# Mutating a minibinder against Arboricoccus pini catechol 2,3-dioxygenase

Target, catechol 2,3-dioxygenase from Arboricoccus pini: MSLVVADFDHLVLNVTDVEASARWYEDVLGMRREEFQGGDGPRLALKFGRRKINLRPADASQKDWFTASEARPGSADLCFLTSTSPAEVMTHLRTLGVSIEAGPTKKQGALGTLDSIYCRDPDGSLIEIASYAGHPVVRR

Starting binder: GKSREELIKEAIEDIDVDINDTYLLLVELSKIASEEDYDKLAEEYEKVKKLQRELRKNPDDLEKLEKLRKEIKELKKKAKKVKKKYQ

Structure prediction before any mutation:
């Protein structure tokens, strides 16, 4: 019997400033913060849908918080799904003063073609905000 | 029991989960369902999504949040039922 994984559960994101990153992800991506206990004391996560991101301070040691071999802030390249249209995403980012790095552009996602818009988080990690082509349309 | 604040937090989380689950069902249905079945679900979804966005701006109305939680849960069930028609 071969191992088969069921799903993606969570990501650990290495950041320069946990609080600044939490506020950014809450404000820009609508995530919800949640405190949880780690071996070294309280830690902070960002919840969205059925997933979470644990925010790891980059200056934590591997001994206190075991993580990837390369824990450099700004090295992530992440795609988040939304049912919000690309036009509305662009308006949202502009209202918040978040620069649009690229898009709208077509990209291939796990379930088909995405309409994608790119920005940078506080450490410079690439953030793709995407919706599937043919997403729900409100009849007018 | 749970505080009002805890109930609000739970309702917001449940709505977020079901909104996302229903979106992915609609992505699938856009490929397989009739135009009529898909359009009905998509229209309901957009109404629920607009209400969620409004309630997130002022999330202290537990009764409206609970009503929305029930509405999206029923829409998710409806989407699953429509999916069975095409299996």
């Amino acid at each position: 019997m071969s191992l088969v994984v069921a799903d993606f559960d969570h990501l650990v994101l290495n950041v320069t400033d946990v609080e600044a990153s939490a506020r950014w992800y809450e404000d820009v991506l609508g995530m919800r913060r949640e405190e949880f206990q780690g071996g070294d004391g309280p830690r902070l996560a960002l919840k969205f849908g059925r997933r979470k991101i644990n925010l790891r301070p980059a200056d934590a040691s591997q001994k206190d918080w075991f993580t990837a071999s390369e824990a450099r802030p700004g090295s992530a390249d992440l795609c988040f799904l939304t049912s919000t249209s690309p036009a509305e995403v662009m308006t949202h980012l502009r209202t918040l003063g978040v620069s649009i790095e690229a898009g709208p552009t077509k990209k291939q996602g796990a379930l088909g073609t995405l309409d994608s818009i790119y920005c940078r988080d506080p450490d410079g990690s690439l953030i793709e905000i995407a919706s599937y082509a043919g997403h729900p349309v409100v009849r007018r | 029991g749970k505080s009002r604040e805890e109930l609000i937090k739970e309702a917001i989380e449940d709505i977020d989960v079901d909104i996302n689950d229903t979106y992915l069902l609609l992505v699938e249905l856009s490929k397989i369902a009739s135009e009529e079945d898909y359009d009905k679900l998509a229209e309901e979804y957009e109404k629920v999504k607009k209400l969620q966005r409004e309630l997130r701006k002022n999330p202290d109305d537990l009764e409206k949040l609970e009503k929305l939680r029930k509405e999206i849960k029923e829409l998710k069930k409806k989407a699953k039922k429509v999916k069975k028609k095409y299996q």

All structures and outcomes here were computed rather than measured, so treat them as unverified predictions.

## D21T/R56L

Binder D21 formed a salt bridge with target R50, while binder R56 hydrogen-bonded to the target's G30 backbone and sat near its R32. Relative to the baseline, initially the starting binder, predicted binding deteriorated sharply. The mutant could not be placed reliably. Threonine cannot replace the charge pair, nor leucine the side-chain hydrogen bond, so either loss could have been responsible.

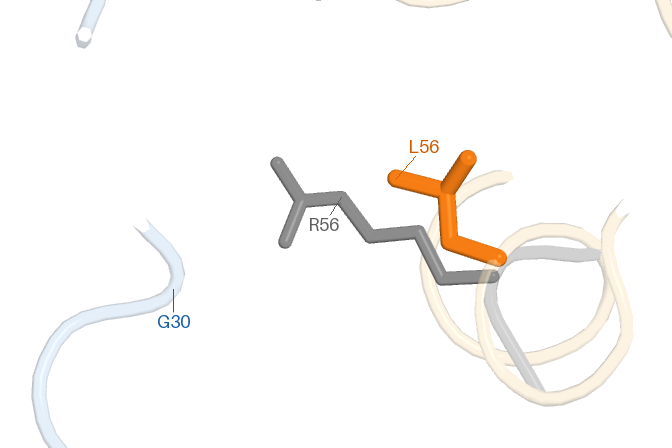
R56L laid onto the baseline pose near target G30, with the old side chain gray, the new one orange and target residues blue. Throughout, dashed lines are the polar contacts of just the one model drawn; a bond that most other predictions lack is treated as absent in the text.

## D21T/Y38I

D21T again removed the acid facing target R50, and binder Y38 had only grazed the target from G134 to V137. The pair was likely very detrimental to binding, and no dependable pose emerged. The shared D21T made the salt bridge the main suspect, although it was never tested alone.

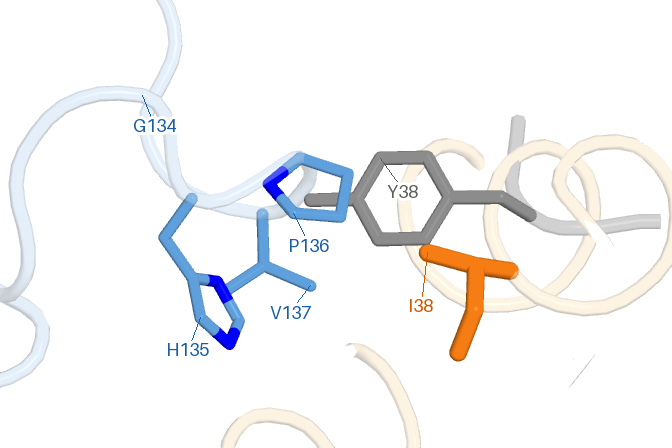
Y38I beside target G134, H135, P136 and V137.

## D16E/K31A

Binder D16 paired with target R32, and binder K31 hydrogen-bonded to the target's L111 backbone. These mutations rendered the binder far less potent in the prediction, with no trustworthy pose. Glutamate keeps the charge but may have reached too far, while alanine has no side-chain donor.

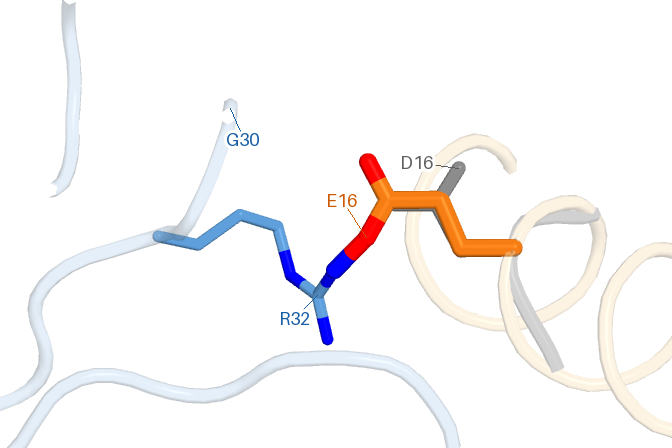
D16E near target G30 and R32.

## D16E/V17Q

Here the acid facing target R32 was lengthened again, and binder V17, which rested against target R50, became polar. Predicted binding fell steeply from the baseline, and the placement was uncertain. The repeated D16E suggested that length mattered as well as charge, though losing valine's nonpolar contact could also have hurt.

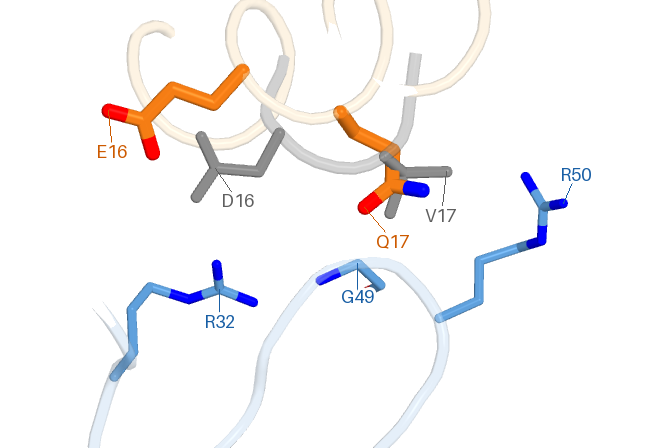
V17Q and D16E near target R32, G49 and R50.

## S30L/A42V

On helix 1, binder S30 had no stable target contact, and on helix 2, A42 just brushed target P136 and V137. The pair was likely about neutral for binding. L30 reached target H135 and V42 lay against target V137, so larger nonpolar groups apparently fitted without adding much. The starting binder remained the baseline.

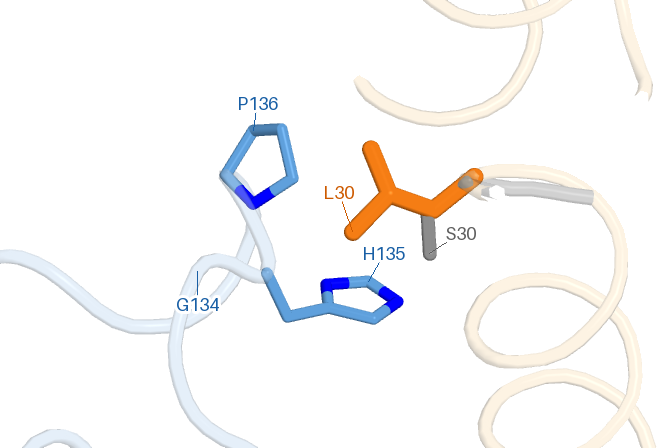
S30L beside target G134, H135 and P136.

## D21R/A42K/K49I

Binder D21 paired with target R50, A42 skimmed target P136 and V137, and K49 contacted target S83, hydrogen-bonding to its backbone. The mutations rendered the modelled binder much less potent. R21 lay against target R50, like charge to like charge, and K42 met target P136. I49 hardly reached target S83, and binder Y45 also lost its hydrogen bond there. Repulsion and lost polar contacts probably both contributed.

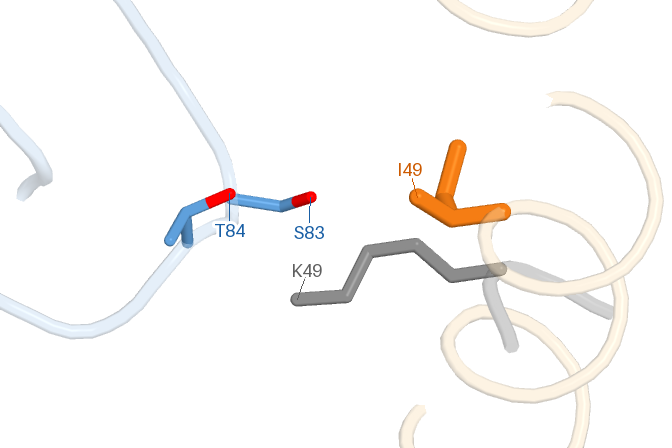
K49I near target S83 and T84.

## V27L/Y45D

Binder V27 sat against target Y132, while binder Y45 touched and hydrogen-bonded to target S83. Against the baseline, predicted binding deteriorated. L27 added contact with target L111, but D45 had no steady partner and binder K49 lost its bond to the S83 backbone. Gains elsewhere, including a salt bridge from binder R56 to target E88, did not compensate. A short acid was probably a poor substitute for an aromatic ring.

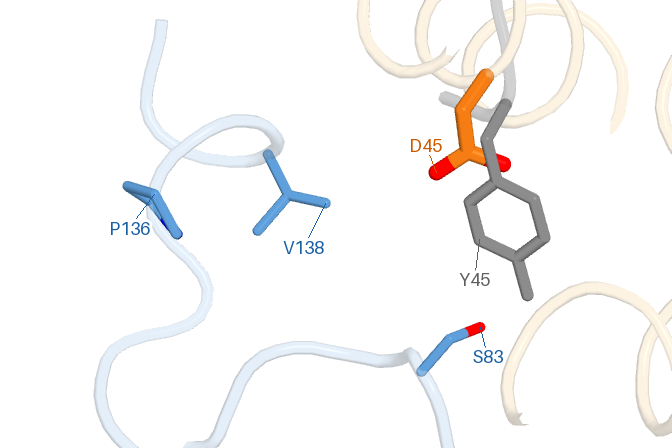
Y45D near target S83, P136 and V138.

## Y23F/P59L/E66K

Binder Y23 nestled among target T82, S83, Y132 and H135 and hydrogen-bonded to the Y132 backbone. Binder P59, in a loop, and E66, on helix 3, had no lasting target contacts. The trio was likely detrimental to binding. F23 touched target T82, S83 and V137 but lost Y132 and H135. Binder K49 lost its hydrogen bond too, while binder D39 gained a salt bridge to target R139. Since L59 and K66 stayed off the interface, the missing hydroxyl was the simplest explanation.

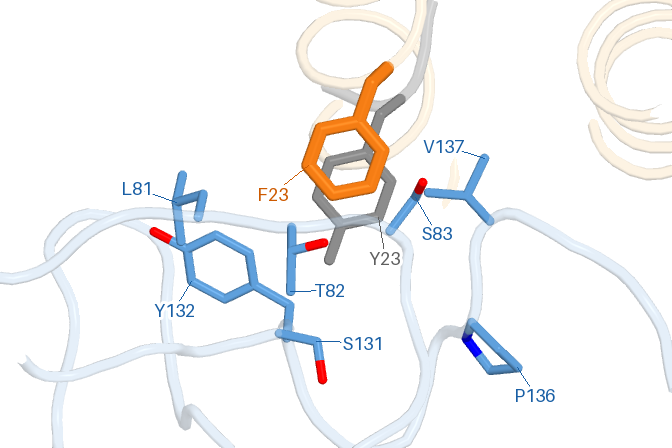
Y23F among target L81, T82, S83, S131, Y132, P136 and V137.

## Y23R/A42R

Arginines replaced binder Y23, with its bond to the target's Y132 backbone, and A42, at the edge of target P136 and V137. This rendered the binder far less potent by prediction, and no convincing pose was found. Flexible, charged chains plausibly suited neither the ring's site nor that nonpolar patch.

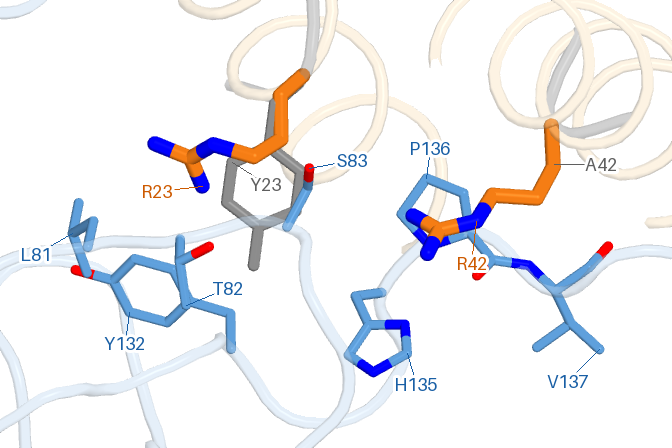
Y23R and A42R laid onto the baseline pose near target L81, T82, S83, Y132, H135, P136 and V137.

## I12L/L26A

Binder I12 lightly touched target R32, and binder L26 had no consistent target contact. Predicted binding stayed roughly unchanged, and the baseline was retained. L12 lost the light touch, while A26 grazed target H135 and V137. Neither original side chain seemed to contribute much in this pose.

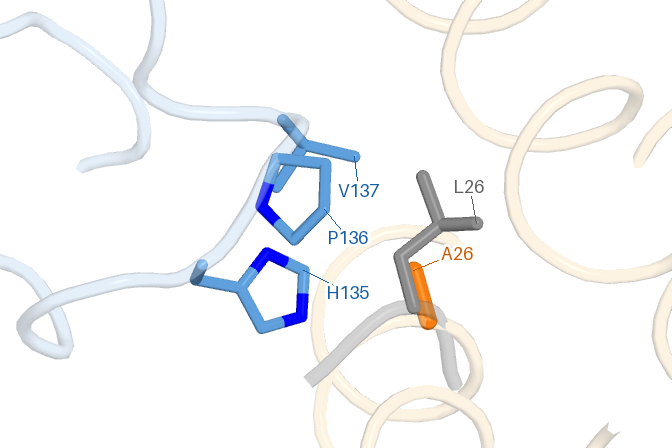
L26A near target H135, P136 and V137.

## E46K/K76R

Binder E46 lay against target V138, and binder K76 sat near the similarly charged target R50. The pair was likely detrimental to binding. The pose shifted, leaving K46 skimming target V137 and R76 without a steady contact. Binder A42 settled against V137, but binder Y45 and K49 lost their hydrogen bonds to target S83. A positive charge at 46 may have been unwelcome near the target's R139 and R140.

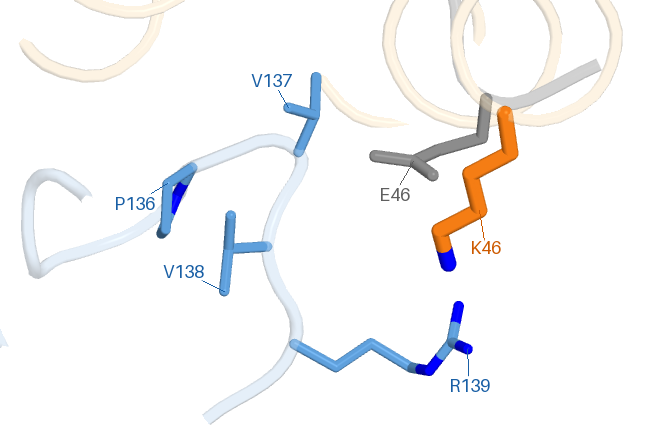
E46K beside target P136, V137, V138 and R139.

## N20P/R53K

Neither binder N20, on helix 1, nor R53, on helix 2, held a steady target contact. Mutating both rendered the binder more potent in the model, and this became the baseline. K53 formed a salt bridge with target E88, and P20 brushed target G49. The pose shifted: binder I12 took over from E13 against target R32, E13 lost its bridge to target K47, and binder R56 no longer crowded R32. Better charge placement may have helped, as might reshaping by proline, which often bends helices.

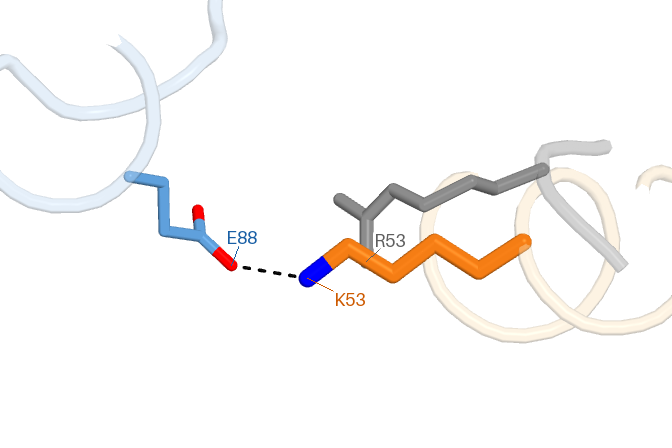
R53K with target E88.

## D21S/Y23N/K53Y

Binder D21 and K53 formed salt bridges with target R50 and E88, respectively, and binder Y23 now hydrogen-bonded to the backbones of target T82 and Y132. Predicted binding deteriorated greatly from the new baseline, with no reliable pose. Two charges and the ring at 23 went at once, so the cause could not be narrowed down.

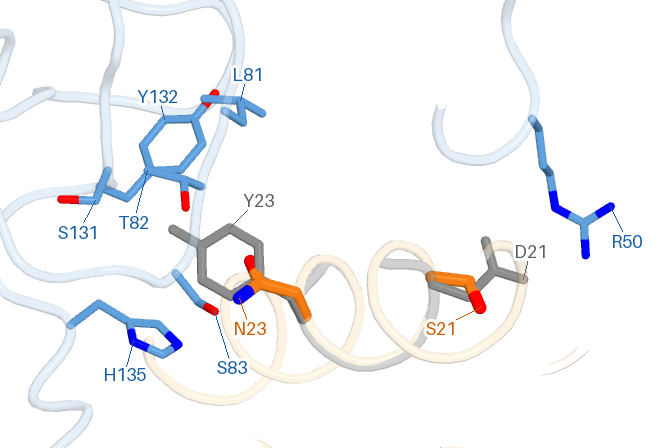
Y23N and D21S laid onto the baseline pose near target R50, L81, T82, S83, S131, Y132 and H135.

## L24I/Y38L/Y45F

Binder L24 grazed target L81, Y38 now leaned on target H135, and Y45 still touched and hydrogen-bonded to target S83. The combination was likely beneficial for binding and was carried forward. I24 met target L111, L38 met target P136, and F45 touched target S83 and V137. Binder L26 and V27 also gained contact with target V137 and L111, respectively. Broader nonpolar packing probably outweighed the lost hydrogen bond, though no mutation could be credited alone.

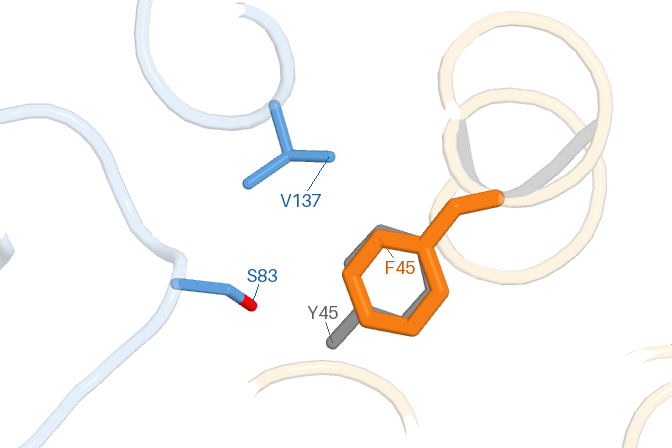
Y45F beside target S83 and V137.

## K31A/L38H

Binder K31 donated a hydrogen bond to the target's L111 backbone, and binder L38 rested on target P136. The mutations rendered the binder less potent than the baseline in the prediction. H38 still touched P136, but A31 had no stable contact. The lost bond was a likely cause, although the more polar histidine may also have suited proline less well.

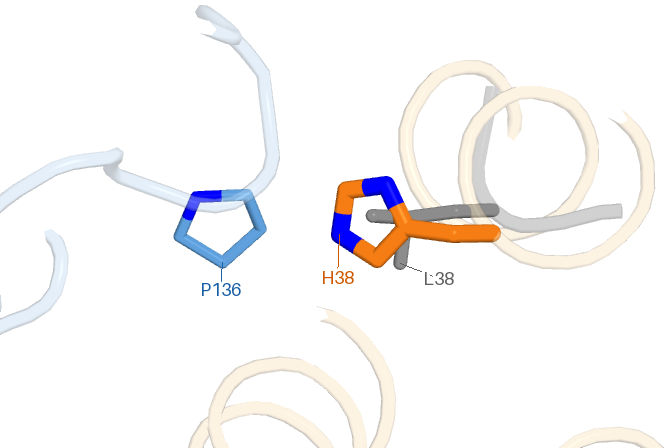
L38H against target P136.

## L7I/E46A

Binder L7 had no steady target contact, and E46 by now only brushed target V137. Relative to the baseline, predicted binding improved, and both mutations were kept. I7 stayed off the interface, A46 sat against target R140, and binder A42 gained contact with target P136, while binder F45 left target S83. A small side chain at 46 may have let helix 2 settle closer, but the contacts could not reveal any role for L7I.

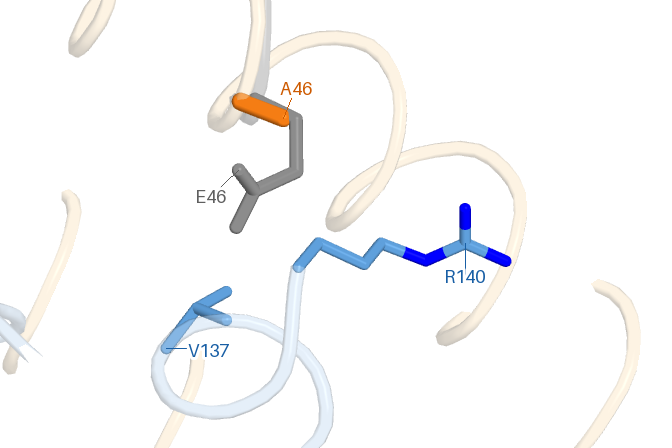
E46A near target V137 and R140.

## The resulting design

The best design carried L7I/N20P/L24I/Y38L/Y45F/E46A/R53K. It was predicted to bind far better than the starting binder, with a confidently modelled interface.

Final binder: GKSREEIIKEAIEDIDVDIPDTYILLVELSKIASEEDLDKLAEEFAKVKKLQKELRKNPDDLEKLEKLRKEIKELKKKAKKVKKKYQ

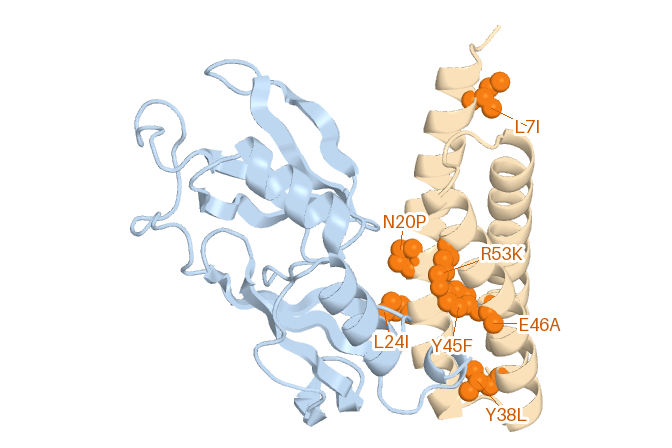
The final complex, with the target pale blue, the binder pale orange and side chains that differ from the start as orange spheres.

## What this target wants

The predictions favored aspartates at binder positions 16 and 21, facing target R32 and R50, with nonpolar I12 and V17 against those same arginines. They also favored tyrosine at 23, combining ring contacts with hydrogen bonds to the target's T82 and Y132 backbones. Binder K31 and K49 supplied further bonds, K31 to the backbone of target L111 and K49 to those of S83 and V137.

Elsewhere, the model preferred nonpolar side chains: binder I24 and V27 against target L111, binder L26, L38, A42 and F45 around target P136 and V137, and a small alanine at 46 beside target R140. P20 and K53 were favored as a pair, although the bridge to target E88 was not among the final contacts.

The predictions argued against lengthening binder D16, neutralizing or reversing D21, replacing Y23, removing the lysines at 31 and 49, putting an acid at 45, or adding positive charge at 42 or 46. Every mutant combined several changes, so these single-position preferences remain inferences.